# A minibinder against Rickettsia RP826

The target was RP826, an uncharacterized protein from Rickettsia prowazekii; the sequence used may represent one domain. Its site combined a largely hydrophobic helical surface, bordered by charged residues, with neighbouring strands.

Target sequence: MKLIKEDIDKIVRRIFAKQHPLLPKIMINWHKIVGFNFSTKALPLKIKTYTYKKQKINILLIQAEDNATAAELPYYQDIILERIKIYLGFEAIHQMNVTFYKAKSKVR

The binder had three helices, with the first two supplying most of the interface.

Starting binder sequence: MSEDGVLLIQAFKVLMRLVEEGEEEDRELFKEFLREIKRLAKRSQEGHDLLEMMIEAIKEAENQ

Folding the sequences together gives this model.
Amino acid sequence: MKLIKEDIDKIVRRIFAKQHPLLPKIMINWHKIVGFNFSTKALPLKIKTYTYKKQKINILLIQAEDNATAAELPYYQDIILERIKIYLGFEAIHQMNVTFYKAKSKVR
Amino acid sequence: MSEDGVLLIQAFKVLMRLVEEGEEEDRELFKEFLREIKRLAKRSQEGHDLLEMMIEAIKEAENQ
Repeated sequence: MKLIKEDIDKIVRRIFAKQHPLLPKIMINWHKIVGFNFSTKALPLKIKTYTYKKQKINILLIQAEDNATAAELPYYQDIILERIKIYLGFEAIHQMNVTFYKAKSKVR
Repeated sequence: MSEDGVLLIQAFKVLMRLVEEGEEEDRELFKEFLREIKRLAKRSQEGHDLLEMMIEAIKEAENQ
């Protein structure tokens, strides 16, 4: 390896492909998909797949780190899904679900 | 902040959130991620600097 970026991309692909094959490209391109401002305040957590009438429906689960982001991101759903389609090359993600995450210190 | 650093912080946070959900598979993935990052840090000064930046950024986020 000569570029640190290539090593980082390989690590992300190796780890997150085990979660879902579509997740690595979404993570690597996240700042372009949701824009720089949202990319630091929201995370692409995982992908859930439903089968409905023999069709796979992929839902991207996004966690927002503050309430404002959680409220705003859904208004951009159409453009975000279109950008994901561009980066993956097909309509890979059909819906997104945004929740607010408050870090919990588990003191158990 | 570089795009490489942002991606590492993003990846670290996602794995932490998944581990908090309690799945054993996610804990093993997190350990594997940390091993890969440590290996990168040992190979080059750039890798070491990125690891330190990731740690500092995560500490800053936890203090907010």

All structures and binding effects here were computed, and confirming them would take experiments. Each step was made on, and compared with, the best design so far, called the reference.

## Helix 2 and the preceding loop

In step 1, applying E32L+L50V left predicted binding flat. Binder L32 still lay against target I15 but could not keep the glutamate's salt bridge to target K18. In helix 3, the shorter V50 left target I4 and only grazed target L3. Neither substitution was kept.

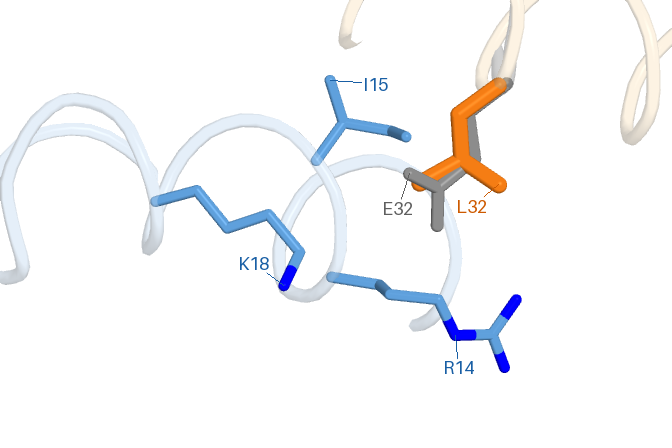
E32L near target R14, I15 and K18, with the old side chain gray, the new one orange and target residues blue. Throughout, dashed lines are the polar contacts of just the one model drawn; the discussion ignores those that don't recur across predictions.

Step 2, L29G, yielded a binder expected to grip as firmly as the reference. The leucine had rested against target I15, K18 and Q19, whereas glycine scarcely reached I15. That packing appeared dispensable, but with no gain, the leucine stayed.

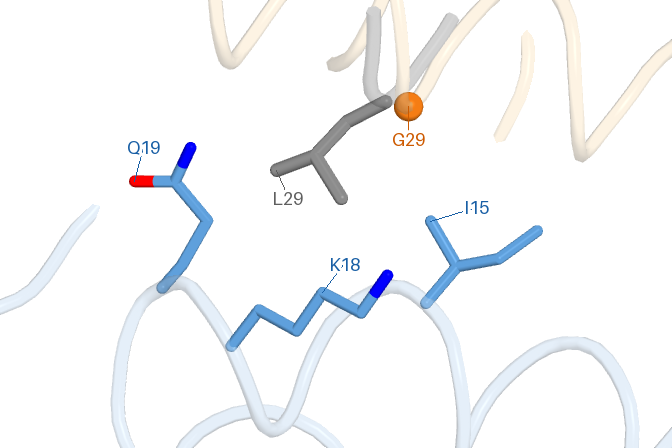
L29G beside target I15, K18 and Q19.

The E23D mutant of step 3 preserved modelled binding. Neither acid made a lasting target contact from this loop, so shortening the side chain probably mattered little. The reference was unchanged.

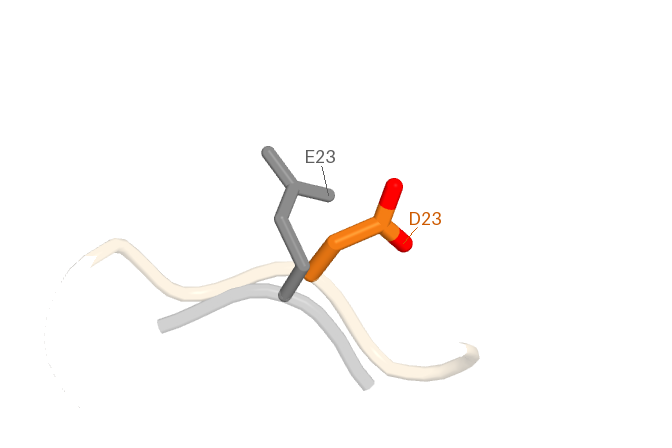
E23D, with no target residue near enough to draw.

## Helix 1 and the flanking charges

In step 4, predicted engagement by the A11R variant waned sharply. Binder A11 had sat against target F16, amid the hydrophobic face. The rejected variant could not be placed reliably, so its contacts were unknown; my inference is that a long, charged side chain could not fit where a methyl group had.

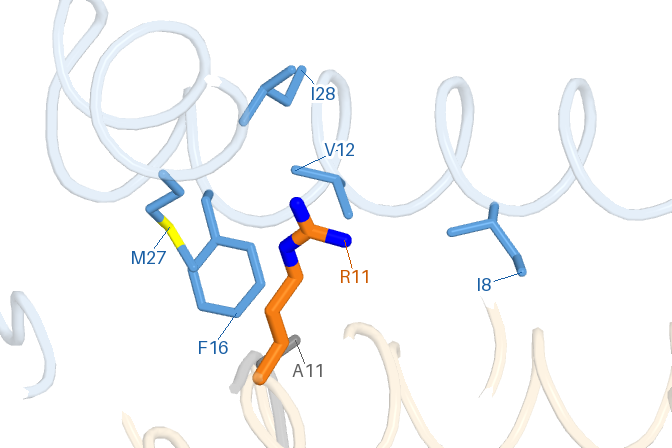
A11R among target I8, V12, F16, M27 and I28.

With R17L, in step 5, the computed interaction was undisturbed. Binder R17 had contacted target L45 and Y101, hydrogen-bonded to Q63 and formed a salt bridge with E65. Leucine simply leaned on target L45 and Q63, suggesting that those polar bonds added little net benefit. It was not retained.

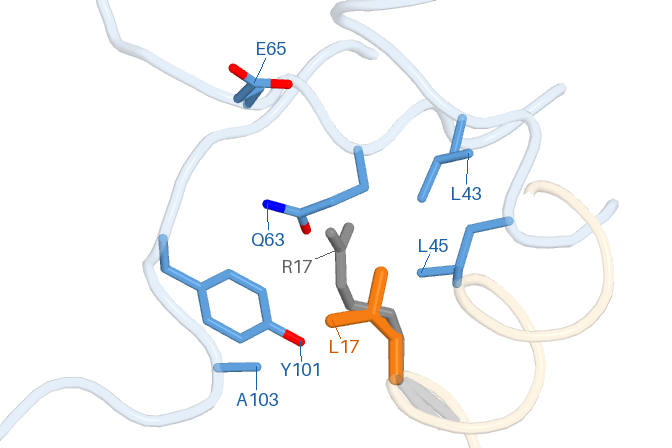
R17L near target L45, Q63, E65 and Y101.

When E21K was applied in step 6, predicted binding stayed level. The charge reversal removed a salt bridge to target K46 and left the lysine just brushing target L45. Exposed salt bridges compete with water, which may explain the tolerance. The reference stood.

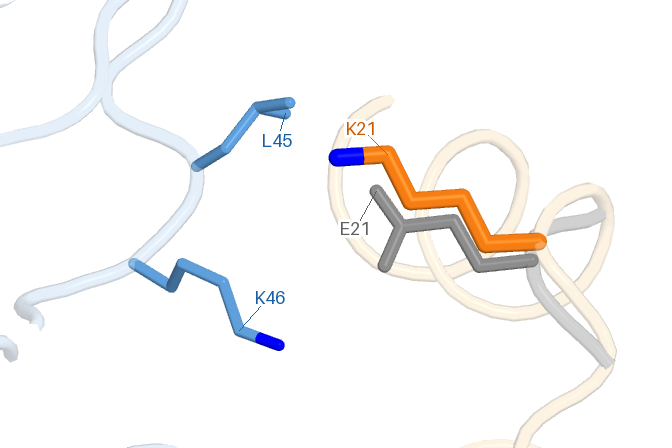
E21K beside target L45 and K46.

Step 7, R17Q, gave a binder modelled to hold on just as firmly. Glutamine kept the contact with target L45 and the hydrogen bond to Q63, without the salt bridge to E65. Again the positive charge seemed optional, and the reference was unchanged.

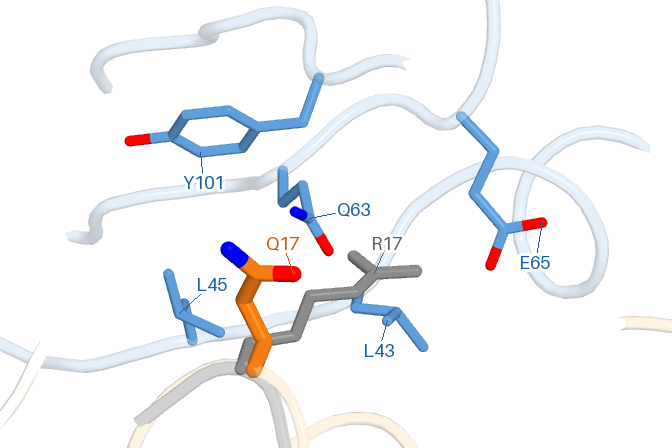
R17Q near target L45, Q63, E65 and Y101.

In step 8, the single mutant E32L preserved predicted binding and was set aside. As in step 1, this helix 2 position kept target I15 and lost the bridge to target K18, so there was no sign that L50V had masked an effect.

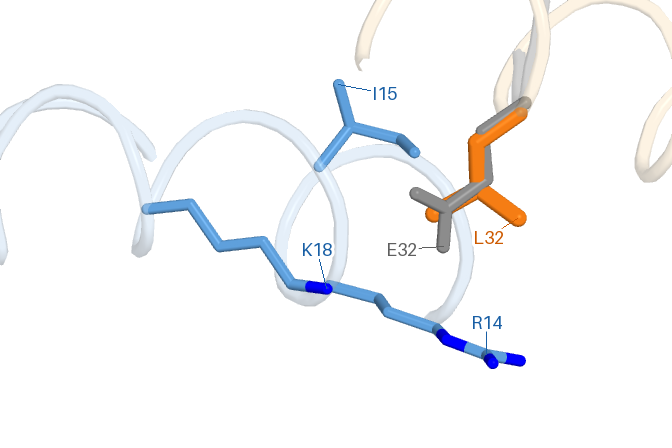
E32L beside target R14, I15 and K18.

In step 9, computed engagement by the Q10R variant intensified. Arginine kept the glutamine's hydrogen bond to the backbone of target M27 and its contacts with target W30 and P44, and added packing against M27 itself. Its longer chain plausibly covered more surface while still donating to the carbonyl. This became the reference.

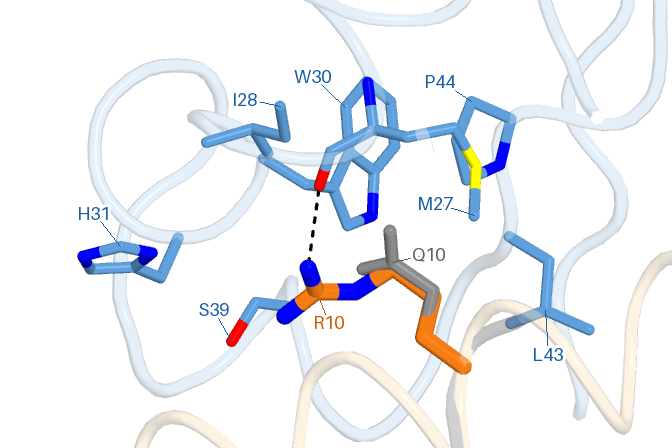
Q10R among target M27, W30, H31 and P44.

Step 10, E36D, undermined the predicted interaction and was dropped. On helix 2, aspartate retained the contact with target I11 and the salt bridge to R14, but no longer lay along that arginine. Shorter reach may have cost packing in this setting, although contacts also shifted elsewhere.

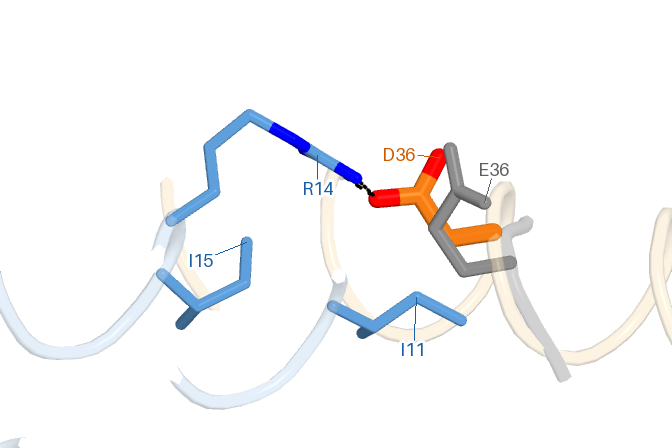
E36D beside target I11, R14 and I15.

With R17H applied in step 11, expected binding stayed flat. Histidine touched target L45, Q63 and K102, giving up the arginine's polar bonds to Q63 and E65. Like leucine and glutamine, it maintained packing on the strands without displacing the reference.

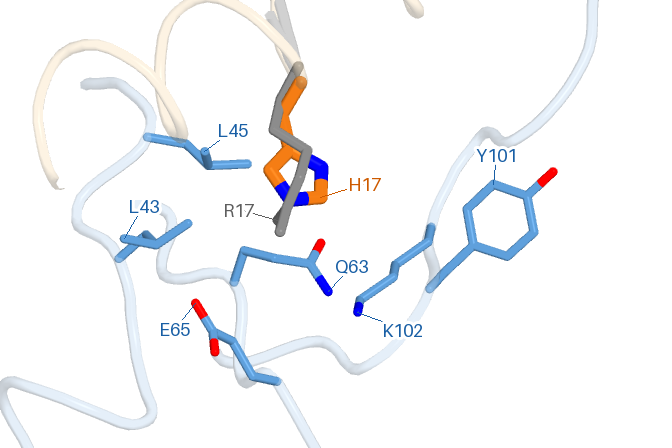
R17H near target L45, Q63, E65 and K102.

Step 12, L29G+E36D, yielded a binder predicted to grip about as firmly as the reference, and was not kept. Binder G29 again barely reached target I15, and D36 again kept its salt bridge to target R14 without the packing. A salt bridge appeared between binder E23 and target K46, but the contacts did not clearly explain why the earlier E36D penalty vanished.

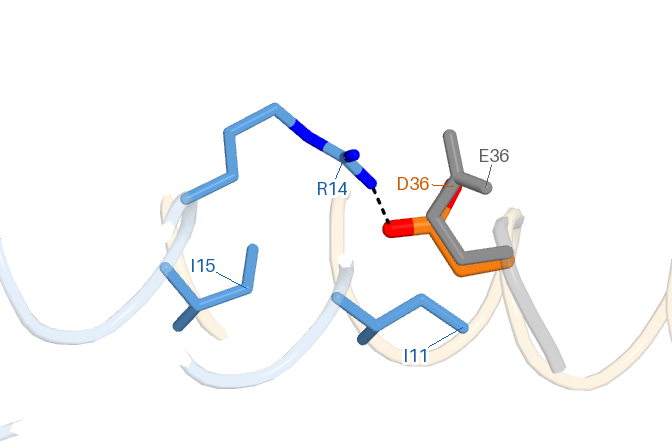
E36D, from the paired substitution, near target I11, R14 and I15.

## The binder's termini

In step 13, the D4A mutant showed slightly enhanced binding in the model. Aspartate had touched target K5 and I8; alanine kept only K5, while binder E3 gained a contact with that lysine and binder L7 with target D9. Removing a charge beside a hydrophobic residue may have helped, as may alanine's preference for helices. D4A joined Q10R in the reference.

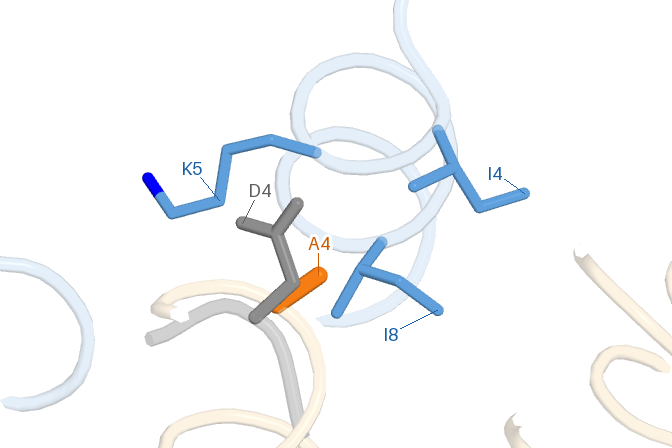
D4A beside target I4, K5 and I8.

Predicted engagement by the E3Y variant persisted unchanged in step 14. Tyrosine retained target K5 and added packing and a hydrogen bond with target D9. Elsewhere, binder D26 lost its hydrogen bond to target Q19, possibly offsetting the gain. The glutamate stayed.

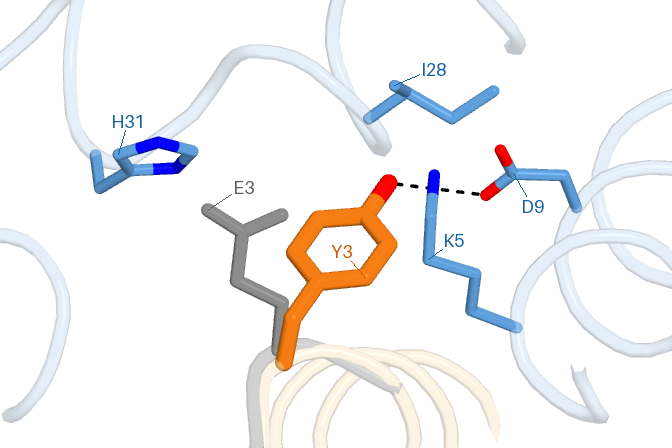
E3Y near target K5, D9, I28 and H31.

Step 15, N63E, left the modelled interaction undisturbed. At the end of helix 3, asparagine had only skimmed target R108, and glutamate found no stable partner despite its complementary charge. It was not carried forward.

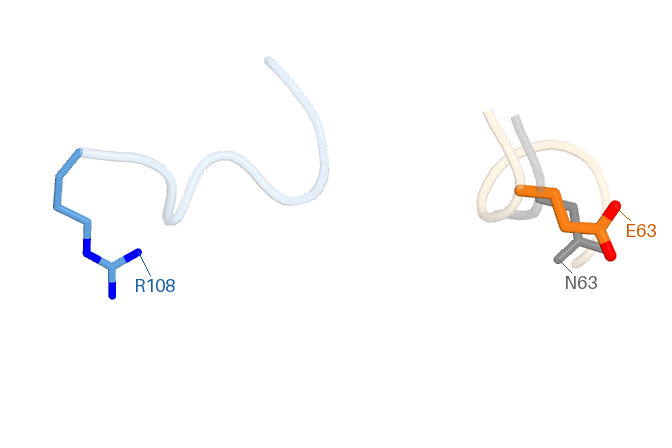
N63E near target R108.

## The rim of the interface

When D26H+L50I was applied in step 16, predicted binding went up slightly. On helix 2, histidine kept the aspartate's hydrogen bond to target Q19. On helix 3, I50 gave up the leucine's contact with target I8 and only grazed target L3, while binder A4 and L8 both picked up I8. Local repacking may have contributed, but neither substitution was tested alone, so neither could be credited. Both entered the reference.

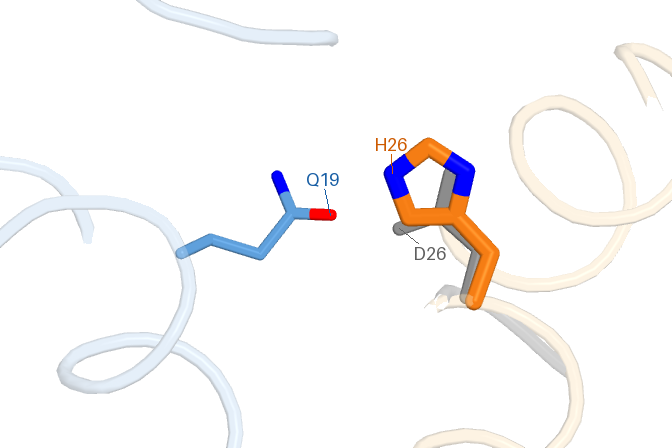
D26H beside target Q19.

Step 17, E20S+E25I, produced a binder expected to hold the target equally well. Serine lost the glutamate's hydrogen bond from helix 1 to target Y101, and position 25 on helix 2 had no persistent contact before or after. The bond appeared expendable, and the reference stood.

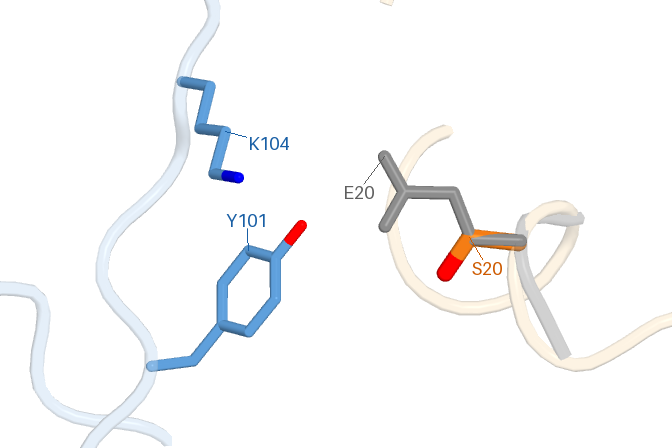
E20S near target Y101 and K104.

The R17Q+E36D mutant of step 18 preserved computed binding and was not adopted. Binder Q17 reproduced the arginine's contacts with target L45, Q63 and Y101, including the hydrogen bond to Q63. Binder D36 again kept the salt bridge but lost packing with target R14, so that loss alone could not account for step 10.

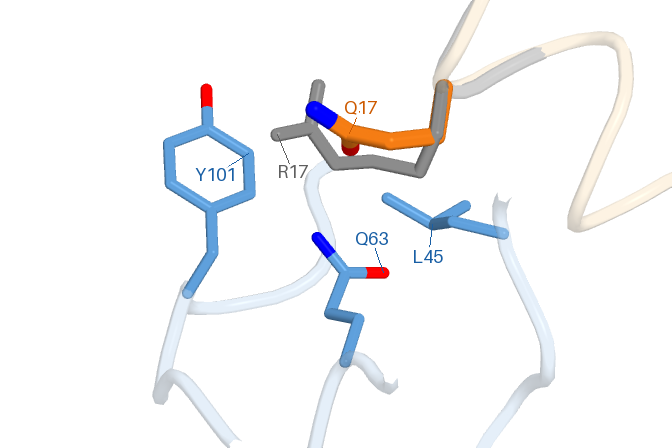
R17Q beside target L45, Q63 and Y101.

## The interface as a whole

The best design carried D4A+Q10R+D26H+L50I. It was predicted to bind far better than the start, with a confidently modelled interface.

Final binder sequence: MSEAGVLLIRAFKVLMRLVEEGEEEHRELFKEFLREIKRLAKRSQEGHDILEMMIEAIKEAENQ

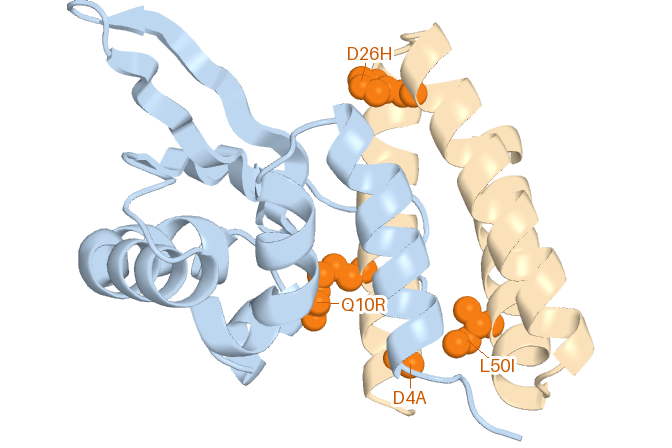
The final complex, with the target pale blue, the binder pale orange and side chains differing from the start as orange spheres.

The predictions favored a hydrophobic face on helix 1, where binder L7, A11, V14 and L15 covered target I8, V12, I15, F16 and M27. Of these, only position 11 was varied, and it appeared to need a small side chain: arginine there was the clearest thing to avoid. At position 10, arginine was preferred to glutamine, bonding to the backbone of target M27 and lying against W30. Alanine at position 4 helped slightly, as did H26 and I50 together.

On helix 2, binder F33 covered target I11 and I15, and glutamate was the safer choice at position 36, opposite target R14, although aspartate was tolerated in combinations. Binder position 17 accepted arginine, leucine, glutamine or histidine, all of which reached target L45. The salt bridges from binder positions 17, 21 and 32 could each be lost at little predicted cost, and the substitutions tried at positions 3, 20, 23, 25, 29 and 63 offered no predicted advantage.